Engineer: The target is a glutaredoxin-like protein from Dothideomycetes: MFPTLALRNFACRITLFTRSNCKLCSDAKEILSNVWDKRPFEYDEINVMDHSDQKWKNMYEFDTPVIHVDKAKEASQFGTTHEAKKLMHRFKEHEVEKLMDEAMMDSPSSSSTSA

The starting minibinder is: SLLNLTLNMPNGDPYEAIGALLRQAEAIMKAQGVKEYKKIIKEMKAAFRKAAKEMEKKPDSEPVEITMTVRKYTLTLARKDGVVEVSALENENQ

Predicted complex (target, then binder):
Amino acid sequence: MFPTLALRNFACRITLFTRSNCKLCSDAKEILSNVWDKRPFEYDEINVMDHSDQKWKNMYEFDTPVIHVDKAKEASQFGTTHEAKKLMHRFKEHEVEKLMDEAMMDSPSSSSTSA
Amino acid sequence: SLLNLTLNMPNGDPYEAIGALLRQAEAIMKAQGVKEYKKIIKEMKAAFRKAAKEMEKKPDSEPVEITMTVRKYTLTLARKDGVVEVSALENENQ
Repeated sequence: MFPTLALRNFACRITLFTRSNCKLCSDAKEILSNVWDKRPFEYDEINVMDHSDQKWKNMYEFDTPVIHVDKAKEASQFGTTHEAKKLMHRFKEHEVEKLMDEAMMDSPSSSSTSA
Repeated sequence: SLLNLTLNMPNGDPYEAIGALLRQAEAIMKAQGVKEYKKIIKEMKAAFRKAAKEMEKKPDSEPVEITMTVRKYTLTLARKDGVVEVSALENENQ
């Protein structure tokens, strides 16, 4: 019997910035799991306290959990940055979904002339 | 009026408590027009980071109280019986 490899083309990538011994971070993981069941996304997790590069620790160590929502293609090519769309501290499923929608709607090229 | 904030967090995480206090302090300083409030908050973060690391070195059962001064503000990070207390109090005569 062969295991099935599930390959998915996700529209969004969500990066969770977390910390050990963080109840709010555990709550955020549950919220993200519920959103994923409805709208799959690429998921990455960064523990801000364990990173050799101090950037994320200096930025988020007192503000975890933080999520960044990026277009999956952009995050794959450039990684996530401090300018990403984000939610912090306490957030609900509908706020995550709204942010995912907003991430996919930015950057229209130009007005369509096909009228 | 003088900044006078204290938060008590039962079964609290020191990092969450510090974050909550500093967000409230920043909002108050901004509303009051405190000059350089972002720089003040950055300095308070540095002080609390050092205090949190010091608290982490001690067992959770051991009472800890660390008091610090940042400009005209007295900051406290304490833990006793699972309750974390954080405070930021503005001193009048500094």

Where do they meet?

Analyst: On a mostly loop-built patch of the target. From the binder's first helix, Tyr15 lies against target Arg19, Met49 and Phe62, and Ile18 against Phe62. Glu16 touches target Leu24 and forms a salt bridge with Arg90, while Arg23 engages target Asp63 and His89. Binder Asp13, in a loop, pairs with target Arg19. From the second helix, Lys45 meets target Phe62 and Arg49 pairs with target Glu61. Every structure and outcome here is a model's prediction, not a lab measurement.

Engineer: Should I expect mutating the binder's Ile18 to Val to boost binding?

Analyst: Yes, a boost is likely. Valine keeps the contact with target Phe62 while being one carbon smaller, which may let the helix settle closer. Binder Arg23 now hydrogen-bonds to that residue's backbone, and Arg49 reaches it too. This becomes the parent sequence.

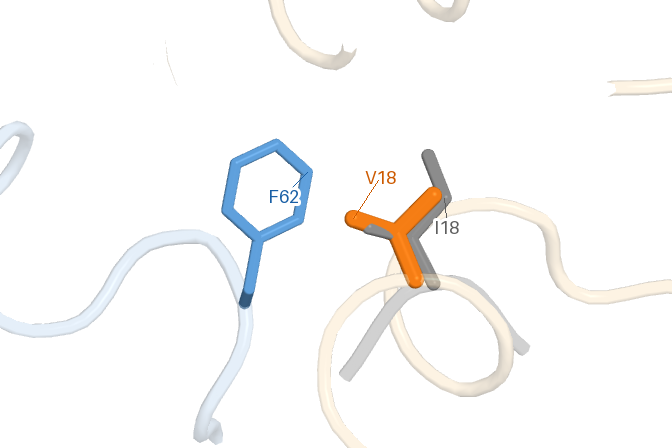
Ile18 to Val beside target Phe62, with the old side chain gray, the new one orange and the target blue. Throughout, dashed lines are the polar contacts of just the one model drawn; some don't hold up in repeat predictions, and the text doesn't count them.

Engineer: Is Arg23 to Lys with Arg49 to Phe an upgrade or a downgrade?

Analyst: A large predicted downgrade, with no reliable docking. Lysine lacks the branched, hydrogen-bonding tip Arg23 offers target Phe62, Asp63 and His89, and phenylalanine cannot form a salt bridge with target Glu61. Either loss could be responsible.

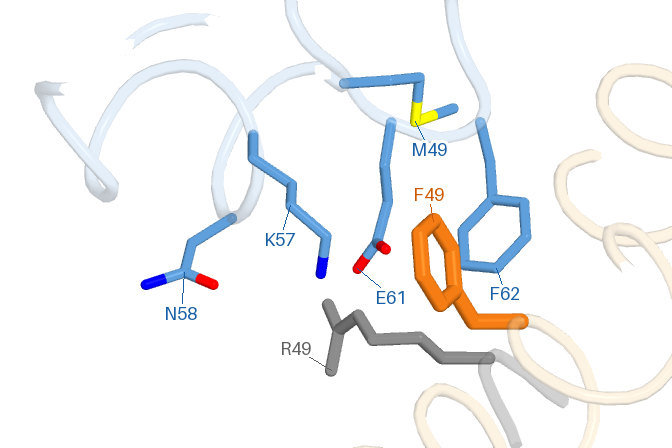
Arg49 to Phe, with target Lys57, Asn58, Glu61 and Phe62.

Engineer: In what direction, if any, would Lys42 to Leu move binding?

Analyst: It should stay put. Neither side chain at this second-helix position makes lasting contact with the target, so the parent stands.

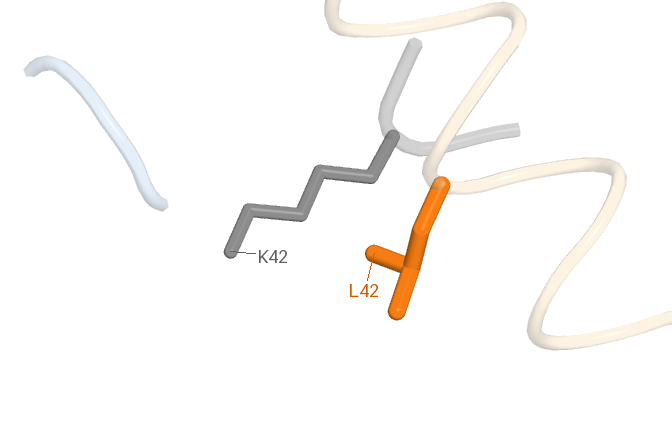
Lys42 to Leu, with no target residue close enough to draw.

Engineer: Should I expect a boost from Gly19 to Ala plus Arg49 to Lys?

Analyst: No, expect a steep decline; the model cannot place the binder confidently. Binder Gly19 only grazes target Phe62, but even a methyl group might crowd that spot. Lysine keeps Arg49's charge, yet may not reproduce its fit against target Glu61 and Phe62. The effects can't be separated.

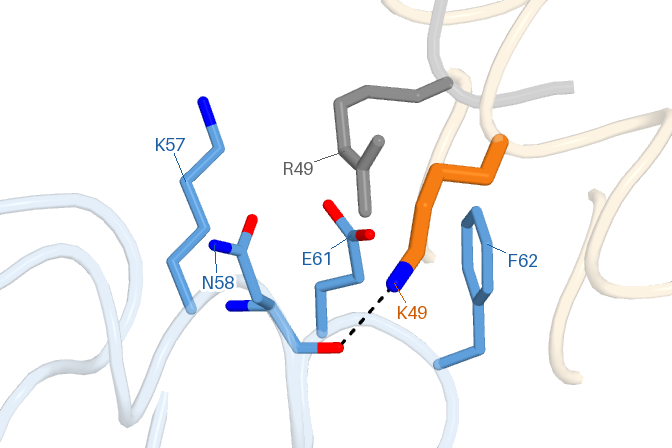
Arg49 to Lys, with target Lys57, Asn58, Glu61 and Phe62.

Engineer: Is Arg23 to Asp with Phe48 to Ile an upgrade or a downgrade?

Analyst: A major downgrade in predicted binding. Asp23 loses the salt bridge to target Asp63 and the hydrogen bonds, and merely brushes target His89. Binder residue 48 skims target Phe62 either way. Reversing the charge opposite an aspartate is the likelier cause, though it isn't isolated.

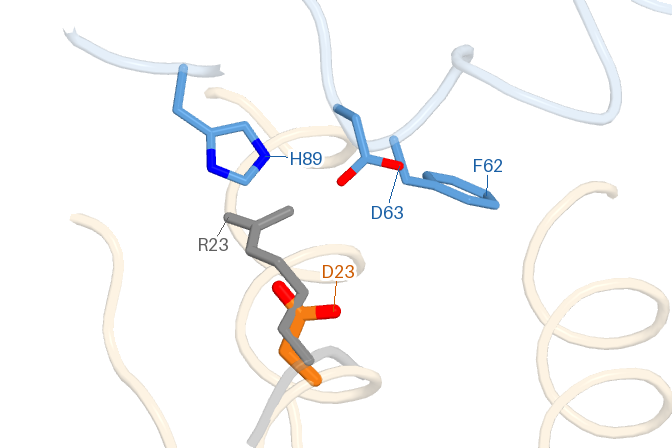
Arg23 to Asp, with target Phe62, Asp63 and His89.

Engineer: Which way would Phe48 to Val move binding?

Analyst: Downward, in the model. Val48 and binder Leu22 now press on target Phe62, and binder Glu56 pairs with target Arg19. But Glu16 leaves target Leu24, and Arg23 lets go of target His89. Removing the large ring may rearrange the helices, costing more than the new contacts repay.

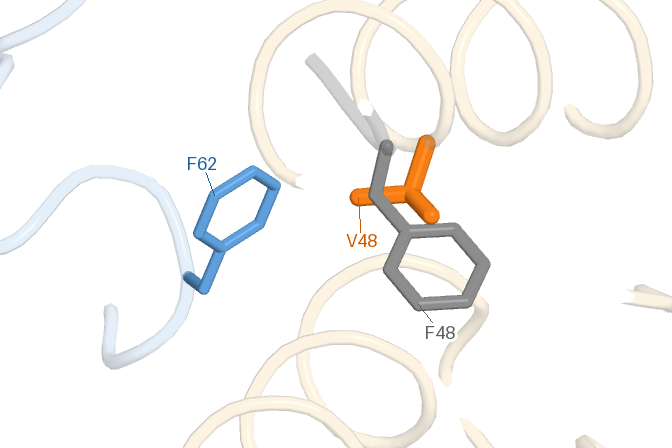
Phe48 to Val beside target Phe62.

Engineer: Should I expect Leu89 to Val to help?

Analyst: No, expect no real change. This binder position lies on a strand and has no steady hold on the target with either side chain.

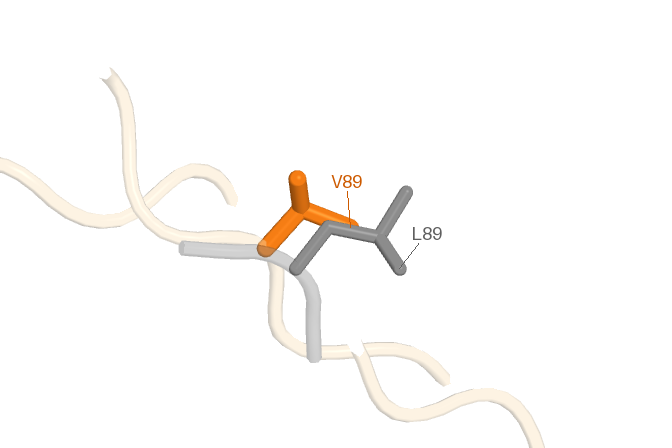
Leu89 to Val, with no target residue within drawing range.

Engineer: Is Val18 to Ala with Gly19 to Leu an upgrade or a downgrade?

Analyst: A severe predicted downgrade, leaving no trustworthy pose. Alanine offers target Phe62 less surface, while leucine adds bulk where glycine had no side chain. A gap, a clash or both could explain it.

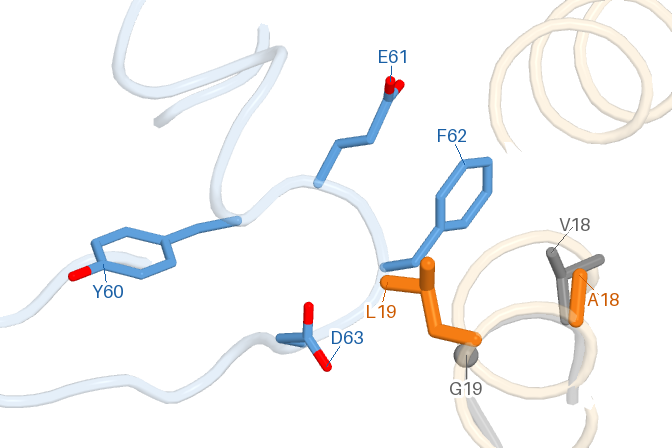
Val18 to Ala and Gly19 to Leu, overlaid on the parent's pose, with target Tyr60, Glu61, Phe62 and Asp63.

Engineer: Where would Arg49 to Tyr take binding?

Analyst: Sharply downward, by prediction. Tyrosine rests against target Met49 and Lys57, giving up the salt bridge to Glu61 and the contact with Phe62. This lone mutation suggests that the arginine's charge and reach outweigh the drawback of sitting near positive Lys57.

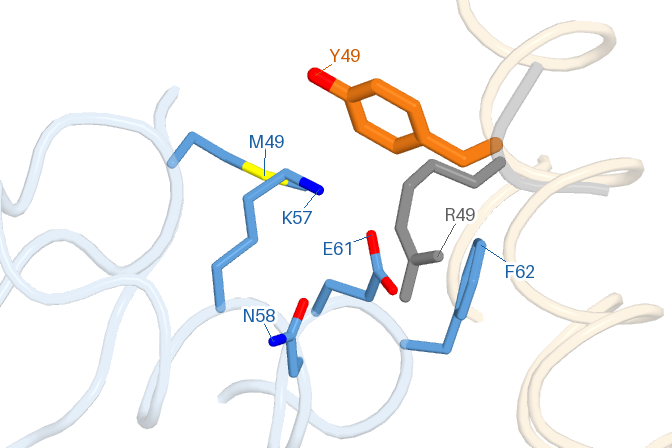
Arg49 to Tyr, with target Met49, Lys57, Glu61 and Phe62.

Engineer: Should I expect a boost from Tyr15 to Phe plus Leu22 to Tyr?

Analyst: No, expect about the same binding. Phe15 still covers target Arg19, Met49 and Phe62, so the hydroxyl looks dispensable. Tyr22 meets target Phe62 more fully than leucine does. Elsewhere, gains such as binder Asn11's backbone hydrogen bond to target Arg90 seem to offset losses such as Arg23's hold on target His89. The parent stays.

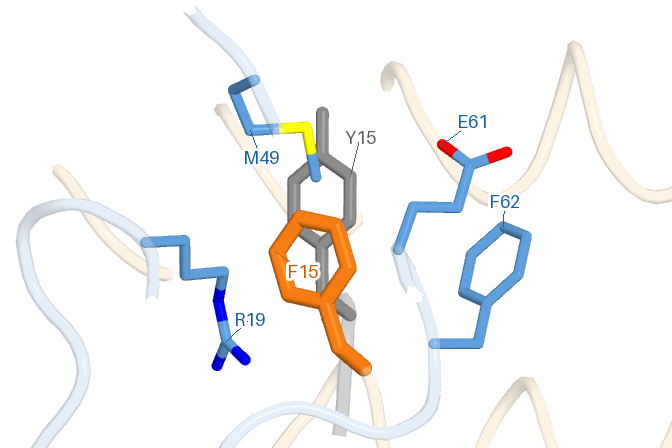
Tyr15 to Phe, with target Arg19, Met49, Glu61 and Phe62.

Engineer: Is Val18 to Tyr an upgrade or a downgrade?

Analyst: A large predicted downgrade, with no dependable placement of the binder. The space valine fills against target Phe62 is probably too tight for an aromatic ring.

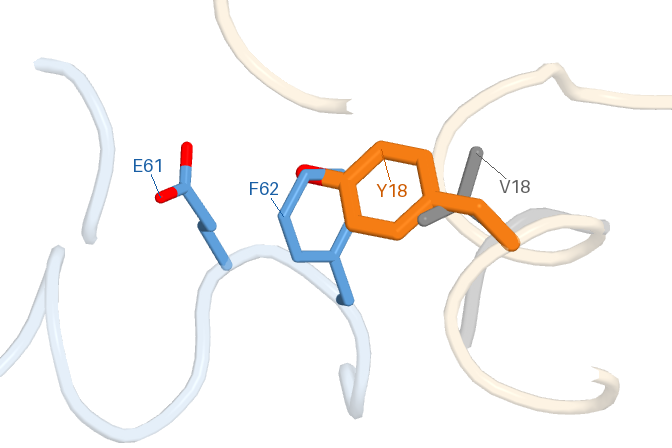
Val18 to Tyr, overlaid on the parent's pose, with target Glu61 and Phe62.

Engineer: In what direction would Lys30 to Arg with Lys53 to Glu move binding?

Analyst: Upward, the model predicts. Lys53 has no stable partner, whereas Glu53 forms a salt bridge with target Lys57, and binder Arg49 now leans on target Asn58. Residue 30 stays out of contact. The new charge pair is the plausible cause, though neither mutation appears alone. Both enter the parent sequence.

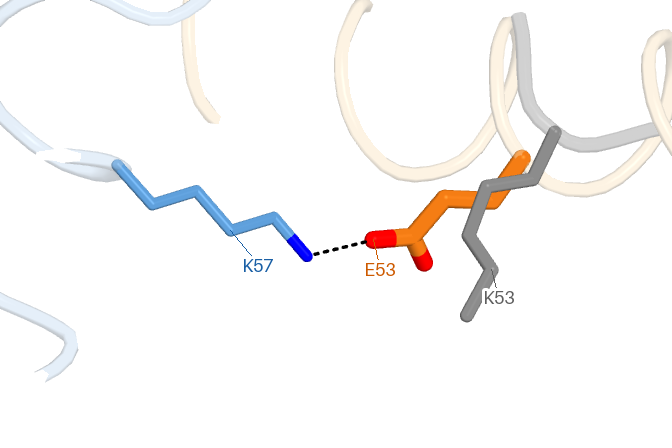
Lys53 to Glu beside target Lys57.

Engineer: Should I expect Lys42 to Leu plus Ser61 to Asp to improve on that?

Analyst: No, expect little change. Neither binder position holds the target, before or after. Arg49 loses its hydrogen bond and packing with target Asn58 at no evident cost. Neither mutation is kept.

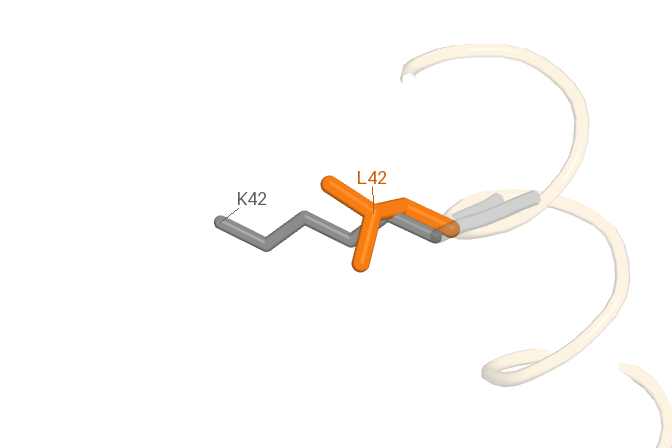
Lys42 to Leu, with no target residue near enough to show.

Engineer: Is Glu16 to Asp with Lys45 to Met an upgrade or a downgrade?

Analyst: A downgrade, as modelled. The shorter Asp16 still touches target Leu24, but pairs with target Arg19 instead of Arg90. Met45 keeps the contact with target Phe62, while binder Arg49 leaves target Asn58. Glutamate's reach may matter, but the methionine could contribute too.

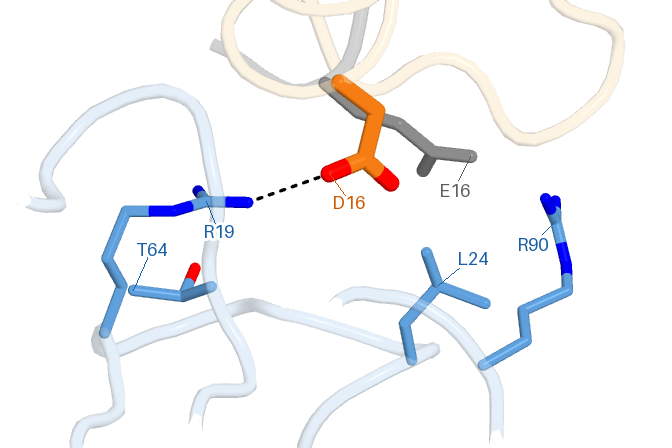
Glu16 to Asp, with target Arg19, Leu24, Thr64 and Arg90.

Engineer: Which way would Tyr15 to Glu with Glu16 to Gln move binding?

Analyst: Far downward in the prediction, with no convincing complex. The first removes the ring spanning target Arg19, Met49 and Phe62, putting a charge by hydrophobic side chains. The second neutralizes the partner of target Arg90. Either could do the damage.

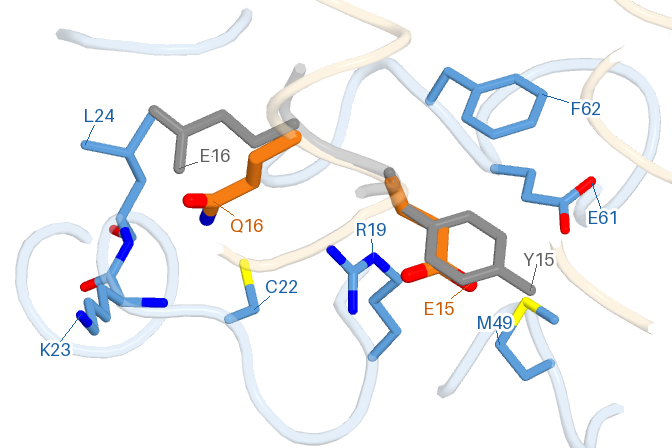
Tyr15 to Glu and Glu16 to Gln, with target Arg19, Leu24, Met49 and Phe62 among those drawn.

Engineer: Should I expect Val84 to Ile to boost binding?

Analyst: No, expect a decline. This binder strand position has no steady target contact in either form. Arg49 stops resting on target Asn58, but that loss seems harmless in another variant, so the contacts don't explain this one.

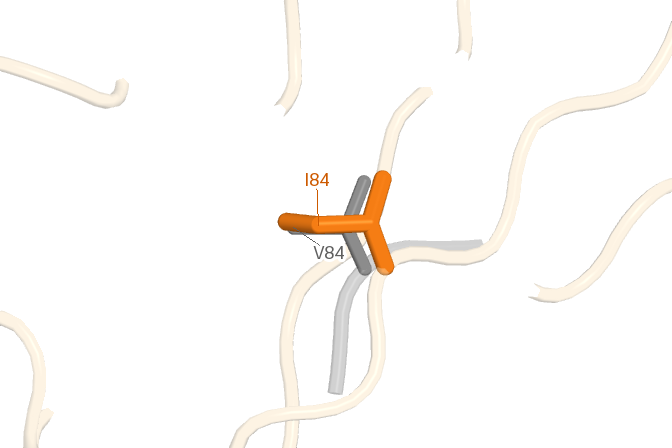
Val84 to Ile, with no target residue close enough to appear.

Engineer: Is Tyr15 to Asn with Arg49 to Asn an upgrade or a downgrade?

Analyst: A heavy predicted downgrade, and the pose shifts. Asn15 hydrogen-bonds to the backbone of target Asn21 but loses target Met49. Asn49 hydrogen-bonds to target Arg19 and Glu61, without the salt bridge. Binder Asp13 also parts from target Arg19. The new contacts apparently cannot replace the ring and the charge pairs.

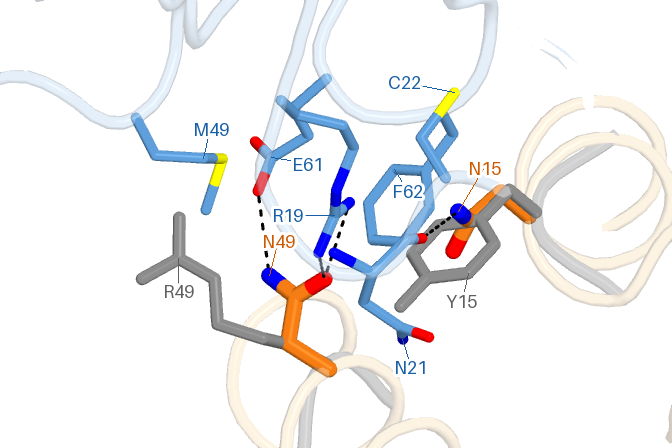
Arg49 to Asn and Tyr15 to Asn, with the old binder overlaid on the new pose near target Arg19, Asn21, Met49, Glu61 and Phe62.

Engineer: In what direction would Val18 to Ile with Val34 to Ile move binding?

Analyst: Steeply downward, the model says. Ile18 still meets target Phe62, but binder Arg49 loses that residue and target Asn58. Binder residue 34, in a loop, stays out of contact. This fits the earlier preference for valine at 18, though Ile34 may share the blame.

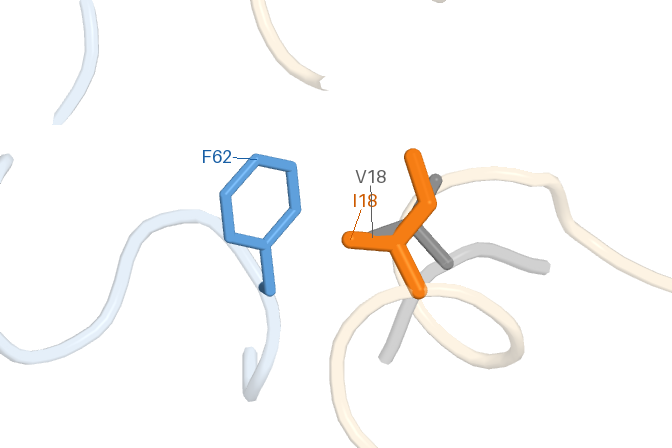
Val18 to Ile beside target Phe62.

Engineer: Which design comes out best overall?

Analyst: The one carrying Ile18 to Val, Lys30 to Arg and Lys53 to Glu. Its interface is modelled with confidence, and it is predicted to bind far better than the start: SLLNLTLNMPNGDPYEAVGALLRQAEAIMRAQGVKEYKKIIKEMKAAFRKAAEEMEKKPDSEPVEITMTVRKYTLTLARKDGVVEVSALENENQ

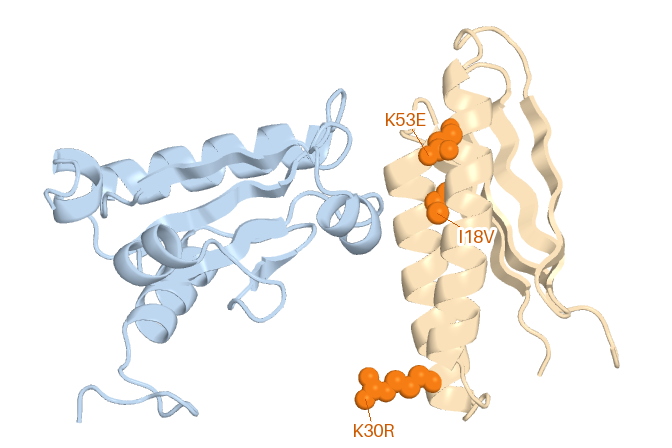
The final complex, with the target pale blue, the binder pale orange and the side chains that differ from the start as orange spheres.

Engineer: So what does this target want from a binder?

Analyst: The predictions favor a close fit around target Phe62, ringed by complementary charges. On the binder, that means an aromatic ring at 15, valine at 18 and Lys45 alongside. They favor keeping Gly19, though it is only ever changed with another residue, and Phe48, which may support the helices.

Around that core, they favor Arg49 for target Glu61, Arg23 for target Asp63 and His89, Glu16 for target Arg90, Asp13 for target Arg19, and Glu53 for target Lys57. Of these, only Arg49 is mutated alone.

Avoid bulk at 18, replacing either interface arginine, or trading the ring at 15 for a small or charged polar group. Mutations away from the interface offer no predicted gain by themselves, and even a mild one can cost.